# Designing a minibinder against SUI1, substitution by substitution

The target is translation initiation factor SUI1 from Piroplasmida, a member of a family that helps ribosomes select start codons.

Target sequence: MPLEFDITGVTDPFSHSGGSEKGRNNCSSNFVHIRNQQRNGRKSVTTVQGLQDTLDLKKVVRALKKEFSCNGTVISHPEYGPIIQLQGDKRHDVVNFLERENLCSSDQIRLHGA

Starting 68-residue minibinder: SNSWMAIEKIVRIFNQLADALFEILKRYGDKFKEAIEEIRREAEANGLDFESILEYVLDEIAMEEAQQ

The two are predicted to dock like this:
Amino acid sequence: MPLEFDITGVTDPFSHSGGSEKGRNNCSSNFVHIRNQQRNGRKSVTTVQGLQDTLDLKKVVRALKKEFSCNGTVISHPEYGPIIQLQGDKRHDVVNFLERENLCSSDQIRLHGA
Amino acid sequence: SNSWMAIEKIVRIFNQLADALFEILKRYGDKFKEAIEEIRREAEANGLDFESILEYVLDEIAMEEAQQ
């Protein structure tokens, strides 16, 4: 399908015939890390770190909360940047969402603990 | 990846403060302003935005009440 996603704000309409570098549009040079972290013995949260600065992370969280029917927020920290947090273990659901919505390349995703 | 332990700590602190605020608001509403202000000061001391914690907790309360 053509590149129709509003959330990303970037597209890759061309590929080079020489097998050159892929069209990466100022993605973070680092990976997108998806982790699960225990809060207490029964509750956990899923964190998503490293998405592009060009993304409106508040809109992304809003969509994730609606689709997964869970609480969530963006934790903003002056040193460590924005971290998406979702209630529960949503690691696999987040991977599917990021790939479906083309919010990062699949090769950037680092799913921890799964 | 070398920052993972710091990120884990920040997420833990966020949720510890959210849990404390949840108990105050759920049990007493906003009648315990001194305790709420202490949470605000601790959030700021850790570089966290109190308004983000508050919004998260209010959403949690609303989600619990919708399931009643």

The site lies mostly on the target's β-strands and adjoining loops. It offers nonpolar surface around Thr47, Ile75 and Ile83, the rings of His77 and Tyr80, and polar or charged groups such as Gln37, Arg39, Asn71 and Gln85. The binder meets it mainly with helices 1 and 3.

All structures and binding effects here come from computation, not from experiment.

## E8H, N15F and Y56N

Problem: In the binder's helix 1, Glu8 contacts target Gln37, while Asn15 touches target Arg39 and hydrogen-bonds to Gln85. Tyr56, in helix 3, lies across target Asn71, Gly72 and Thr73 and also bonds to Gln85. Would I regret ordering E8H, N15F and Y56N together?

Solution: Probably; predicted binding is far worse than at the start. The variant has no reliable bound position, so its contacts cannot be read, and no single substitution can be blamed.

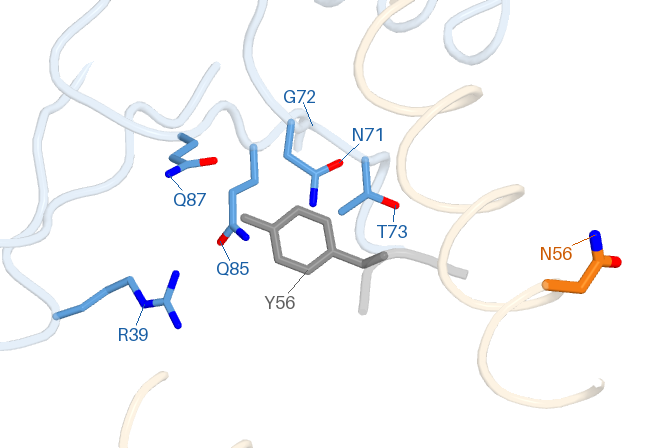
Y56N, overlaid on the earlier pose, with the old side chain gray, the new one orange, and target residues including Asn71, Thr73 and Gln85 blue. Dashes in these pictures mark polar contacts in a single prediction; only those that persist from model to model count as bonds in the text.

## V11N

Problem: Binder Val11, in helix 1, rests against target Gln37 and Thr47. How does V11N alter the interaction?

Solution: The modelled interaction is greatly diminished, and no convincing complex forms. A likely reason is that this spot suits a compact nonpolar group, whereas an amide pays a price for leaving water.

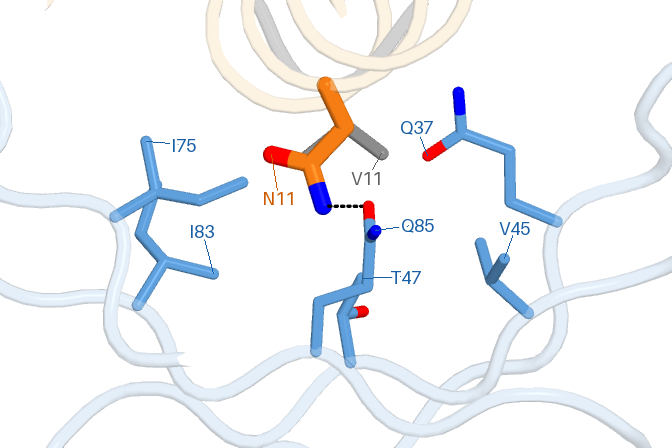
V11N among target Gln37, Thr47, Ile75 and Ile83.

## D59Q

Problem: Binder Asp59, in helix 3, forms a salt bridge with target Lys65. Can you help me understand how D59Q affects recognition?

Solution: Predicted recognition improves, and D59Q is carried forward. Gln59 gives up the salt bridge and leans on target Asn71, while binder Asp19 gains a hydrogen bond to target Asn40. Salt bridges exposed to water often contribute little, which may make this a good trade.

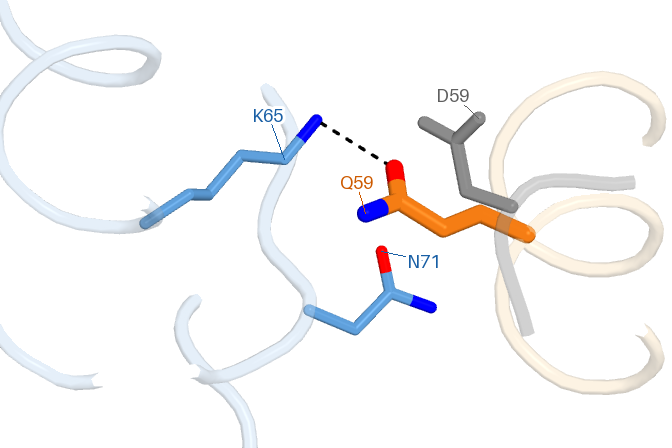
D59Q with target Lys65 and Asn71.

## Y56N

Problem: Binder Tyr56 covers target Asn71, Gly72 and Thr73 and has a backbone hydrogen bond with Asn71. Is binding lower or higher after Y56N alone?

Solution: It is predicted to be lower than in the best design so far. Asn56 keeps the backbone bond but loses the packing, which suggests that the broad aromatic ring covers surface a short amide cannot reach.

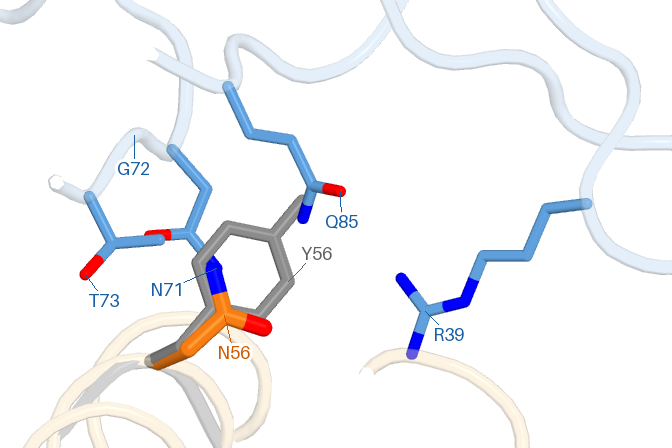
Y56N near target Asn71, Gly72 and Thr73, with the old binder overlaid on the new pose.

## I10M

Problem: Binder Ile10, in helix 1, sits against target His77 and Tyr80. Is I10M a substitution I would regret?

Solution: Probably; computed binding gets worse. Met10 touches target Ile75, His77 and Pro78, and binder Ser3 now meets target Tyr80. However, binder Val11 loses contact with target Ile83, and binder Asn46 loses its backbone hydrogen bond to target His77. The gains apparently do not repay the losses here.

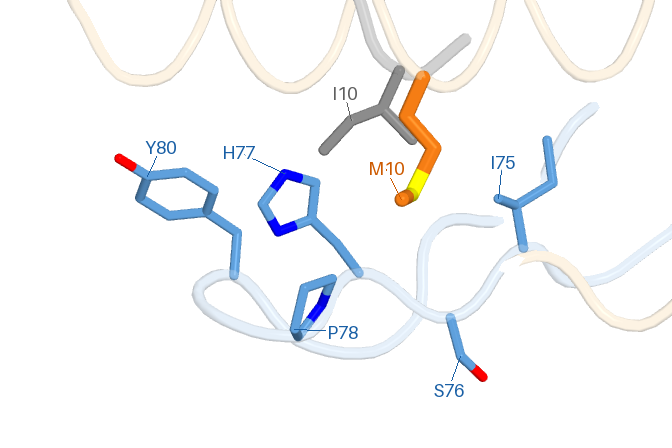
I10M beside target Ile75, His77, Pro78 and Tyr80.

## W4F

Problem: Binder Trp4, near the start of helix 1, lies against target Arg35. What does W4F do to the interaction?

Solution: The predicted interaction is enhanced, so W4F joins D59Q in the best design so far. Phe4 touches the same arginine. Either ring can pair with a positively charged side chain; the smaller may fit more easily, but the contacts do not explain the gain.

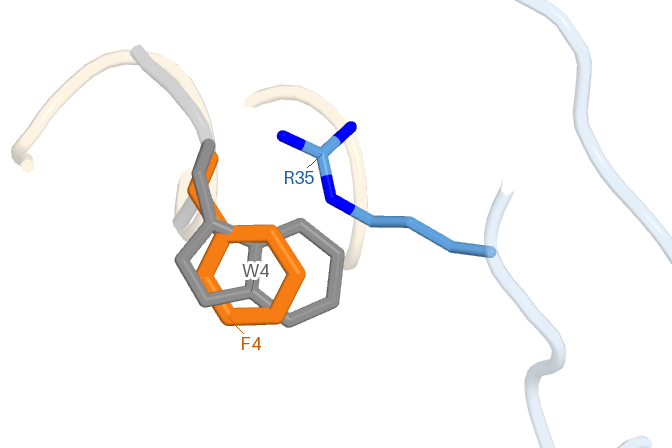
W4F against target Arg35.

## I10K, F14D and M63G

Problem: In helix 1, binder Ile10 touches target His77 and Tyr80, and binder Phe14 covers target Thr73 and Ile75. In helix 3, binder Met63 meets target Cys70 and Asn71. How do I10K, F14D and M63G affect recognition?

Solution: Predicted recognition suffers badly, and the binder cannot be placed with confidence. Two nonpolar side chains become charged and a third disappears, plausibly stripping away much of the packing. Their separate effects remain unknown.

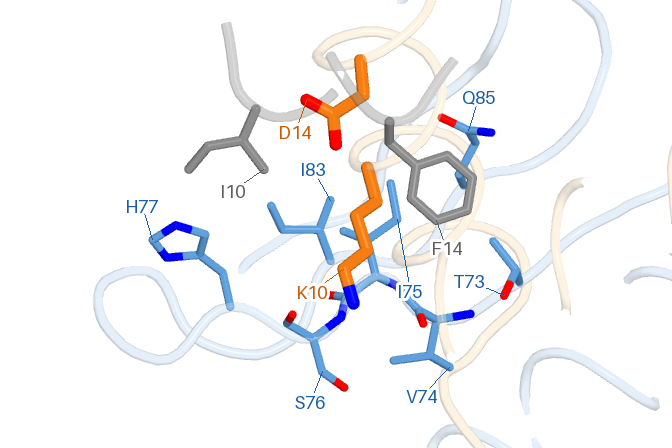
F14D and I10K, overlaid on the earlier pose, near target Thr73, Ile75 and His77.

## E8M

Problem: Binder Glu8 lies against target Gln37 and shares a backbone hydrogen bond with it. Does E8M raise or lower binding?

Solution: It lowers predicted binding. Met8 retains both the packing and the backbone bond, so the contacts offer no clear explanation. Glutamate's charge may suit a target face bearing several basic residues.

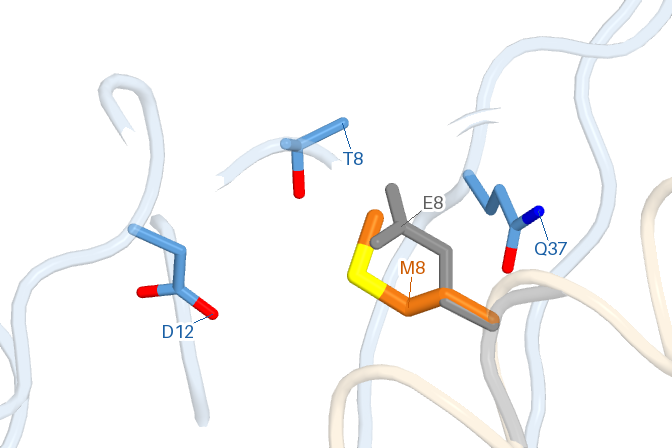
E8M with target Thr8, Asp12 and Gln37, the old binder overlaid on the new pose.

## I7V

Problem: Binder Ile7, in helix 1, nestles among target Gln49, Tyr80 and Ile83. Would I be sorry to have ordered I7V?

Solution: Probably; modelled binding gets far worse. Val7 still reaches all three target residues. Having one carbon fewer could loosen the fit, but the contacts do not account for so large a drop in this design.

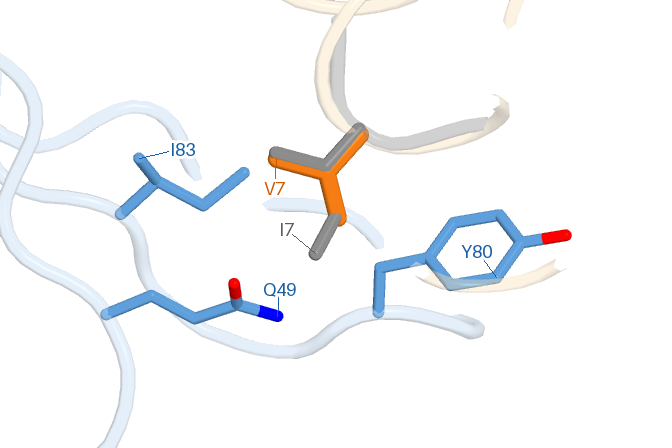
I7V among target Gln49, Tyr80 and Ile83.

## I10Y

Problem: Binder Ile10 contacts the rings of target His77 and Tyr80. How does I10Y change the interaction?

Solution: The computed interaction is greatly diminished. Tyr10 meets target Ile75, His77 and Pro78 but leaves Tyr80, and the backbone bond from binder Asn46 to target His77 disappears. In this variant, the new packing seems insufficient to replace what is lost.

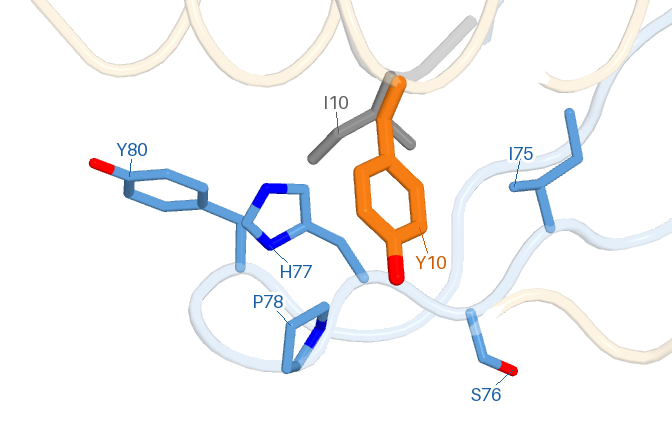
I10Y near target Ile75, His77, Pro78 and Tyr80.

## I7V, I10Y and L58A

Problem: Binder Ile7 touches target Gln49, Tyr80 and Ile83, and binder Ile10 touches target His77 and Tyr80. Leu58, in helix 3, makes no lasting target contact. What happens to recognition with I7V, I10Y and L58A?

Solution: It is expected to suffer severely. Val7 loses target Gln49, Tyr10 shifts toward target Ile75 and Pro78, and binder Asn46 again loses its bond, although binder Gln59 gains one to target Lys65. I7V and I10Y each hurt this design separately, so they probably contribute; the role of L58A is unclear.

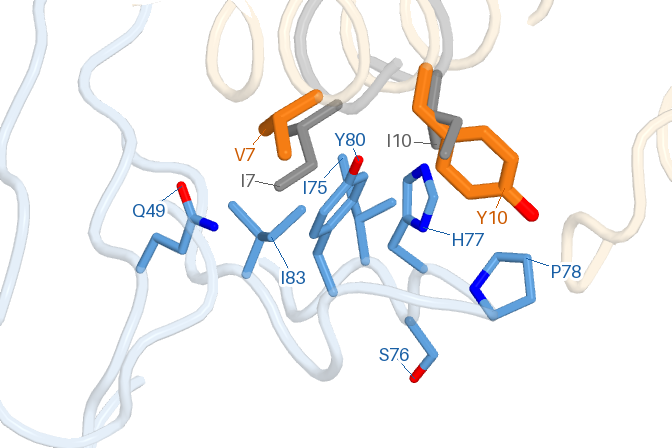
I7V and I10Y near target Gln49, His77 and Tyr80, with the old binder overlaid on the new pose.

## E8S

Problem: Binder Glu8 provides packing and a backbone hydrogen bond at target Gln37. Is binding lower or higher after E8S?

Solution: Far lower, by prediction. Ser8 keeps the backbone bond and adds another hydrogen bond to Gln37, but no longer packs against it. Since methionine keeps that packing and costs less, side-chain length may matter alongside charge.

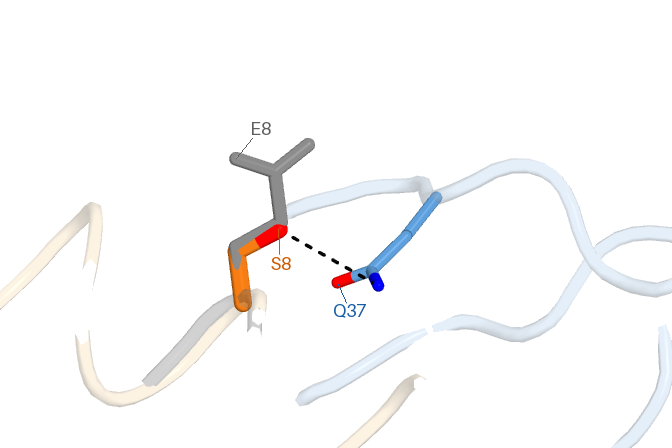
E8S beside target Gln37.

## A35G

Problem: Binder Ala35 sits in helix 2, without a stable contact with the target. Is A35G something I would regret ordering?

Solution: No, it improves predicted binding, and it is kept along with W4F and D59Q. Gly35 has no stable target contact either, leaving the gain unexplained. Glycine usually destabilizes helices, though its flexibility might let this bundle settle differently.

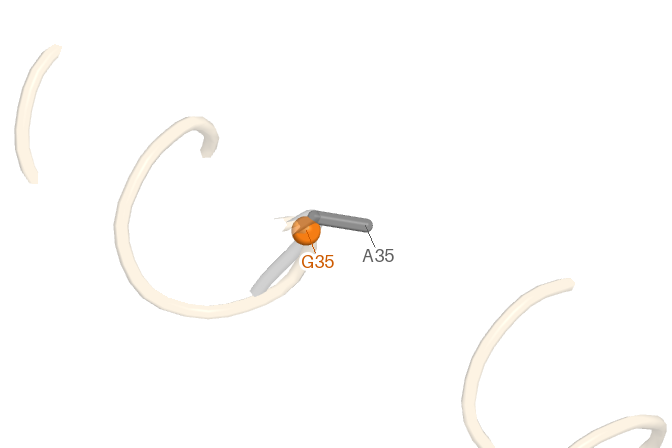
A35G in the binder, with no target residue near enough to draw.

## I7L, S52H and E60S

Problem: Binder Ile7 contacts target Gln49, Tyr80 and Ile83. In helix 3, binder Ser52 grazes target Thr73 and Val74, and binder Glu60 forms a salt bridge with target Arg39. How do I7L, S52H and E60S alter the interaction?

Solution: The predicted interaction is diminished. Leu7 loses target Tyr80, His52 only brushes target Thr73, Val74 and Ser76, and Ser60 exchanges the salt bridge for a hydrogen bond to target Asn71. Either loss could matter, but this variant cannot separate them.

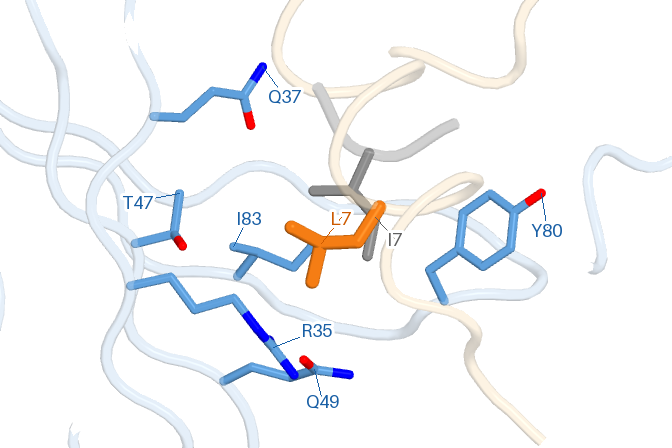
I7L near target Gln49, Tyr80 and Ile83.

## V11Y

Problem: Binder Val11 fits against target Gln37 and Thr47. Could you explain the effect of V11Y on recognition?

Solution: Modelled recognition suffers greatly. Tyr11 makes only glancing contact with target Gln37 and Ile75, and binder Glu8 loses both its packing and its backbone bond with Gln37. The ring is probably too large for the space and displaces this part of helix 1.

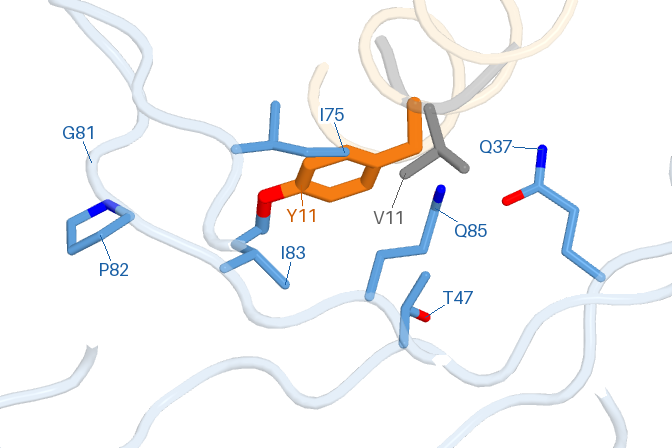
V11Y among target Gln37, Thr47, Ile75 and Ile83.

## I7V alongside A35G

Problem: The best design so far now has Gly35, and its Ile7 still touches target Gln49, Tyr80 and Ile83. Is binding lower or higher after I7V in this setting?

Solution: Neither; predicted binding is essentially the same, and the substitution is not kept. Val7 holds target Tyr80 and Ile83 but loses Gln49. The same substitution is very costly with binder Ala35, so its effect appears to depend on the background, in a way the contacts do not reveal.

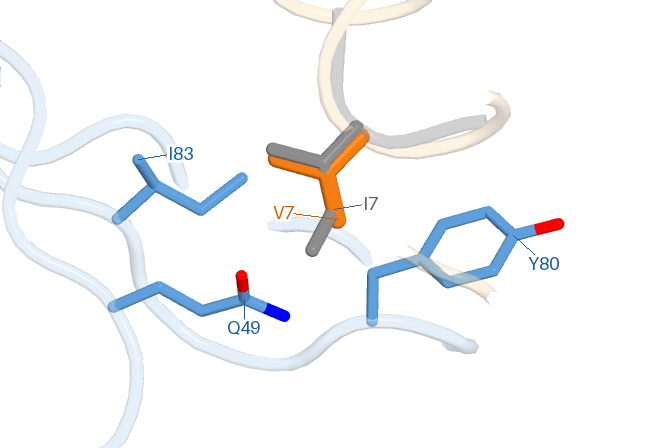
I7V with target Gln49, Tyr80 and Ile83.

## V11Q

Problem: Binder Val11 presents its small branched side chain to target Gln37 and Thr47. Would I regret ordering V11Q?

Solution: Probably; expected binding is far worse. Gln11 keeps only target Thr47, and binder Tyr56 loses a hydrogen bond to target Gln85, though binder Glu60 gains a salt bridge with target Lys43. Like asparagine and tyrosine, glutamine is larger and more polar than valine, which points to a tight, nonpolar space.

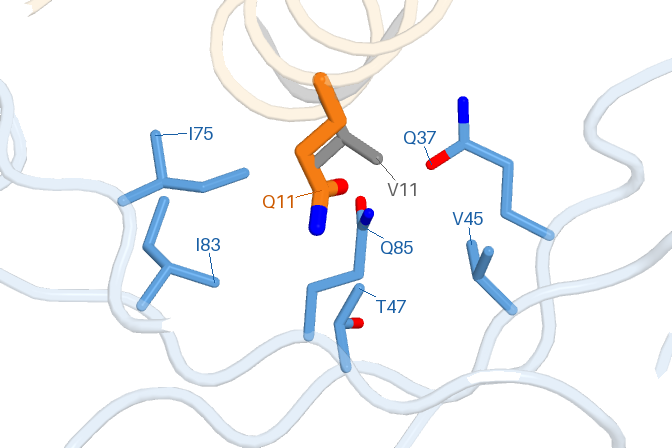
V11Q near target Gln37, Thr47 and Gln85.

## I7V, I10Y and E38I

Problem: Binder Ile7 meets target Gln49, Tyr80 and Ile83, and binder Ile10 meets target His77 and Tyr80. Glu38, in helix 2, has no persistent target contact. What do I7V, I10Y and E38I do to the interaction?

Solution: They leave the computed interaction about the same, and none is carried forward. Val7 loses target Gln49, Tyr10 lies on target Ile75, His77 and Pro78, and Ile38 gains no steady partner. Binder Asn46 loses its bond to target His77, while binder Ser3 picks up target Tyr80. That contact might help accommodate the tyrosine, as might binder Gly35 or Ile38.

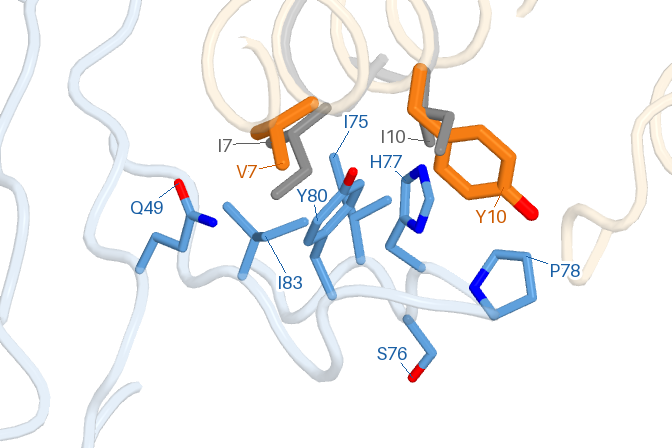
I10Y and I7V near target Ile75, His77 and Tyr80, with the old binder overlaid on the new pose.

## I10Y, I13R and S52T

Problem: Binder Ile10 rests on target His77 and Tyr80. Ile13, also in helix 1, has no lasting target contact, and binder Ser52 skims target Thr73 and Val74. How do I10Y, I13R and S52T affect recognition?

Solution: Predicted recognition improves, and all three are kept. Tyr10 lies against target Ile75, His77 and Pro78 and now hydrogen-bonds to the backbone of target Ser76. Binder Ser3 gains target Tyr80, while binder Asn46 loses its bond to target His77. Arg13 and Thr52 add no new contacts. The Ser76 bond, absent from the other Tyr10 variants, may help, but no single substitution can take the credit.

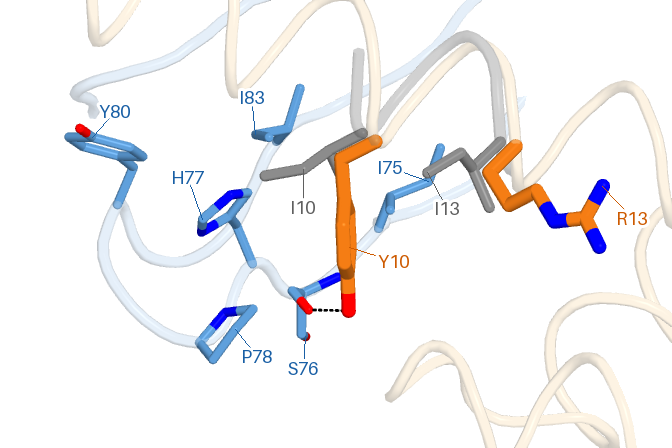
I10Y and I13R with target Ile75, Ser76, His77 and Pro78.

## What this target wants from a binder

The best design overall carries W4F, I10Y, I13R, A35G, S52T and D59Q. It has a confidently modelled interface and is predicted to bind far better than the starting design.

Final sequence: SNSFMAIEKYVRRFNQLADALFEILKRYGDKFKEGIEEIRREAEANGLDFETILEYVLQEIAMEEAQQ

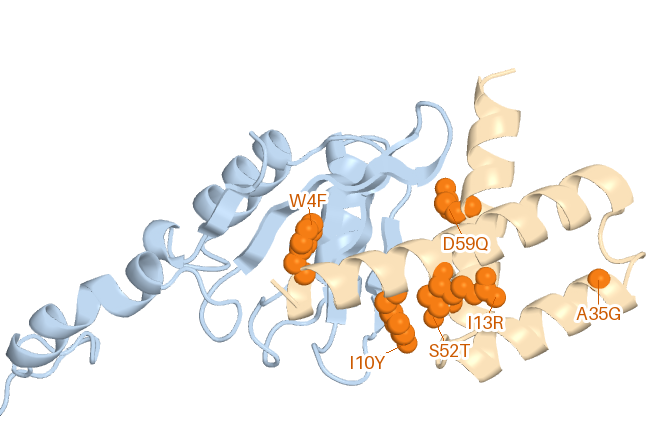
The final complex, with the target pale blue, the binder pale orange and the substituted side chains as orange spheres.

The predictions favor an interface carried by the binder's helix 1. They prefer a small nonpolar valine at position 11, against target Gln37 and Thr47, and a long, charged glutamate at position 8. Phenylalanine outperforms tryptophan at position 4, beside target Arg35, and isoleucine is the most dependable choice at position 7. Position 10 takes isoleucine, or tyrosine in suitable company, as with I13R and S52T in the Gly35 design. Binder Phe14, Asn15 and Asp19 supply further packing and polar contacts, though none is tested alone.

On helix 3, the predictions favor an aromatic Tyr56 over target Asn71 to Thr73 and a neutral Gln59 beside Asn71, with binder Met63 retained nearby. They disfavor larger or polar residues at position 11, short side chains at positions 8 and 56, and replacing several nonpolar contacts at once with charges or glycine. Substitutions at positions 7 and 10 are best judged afresh in each new background.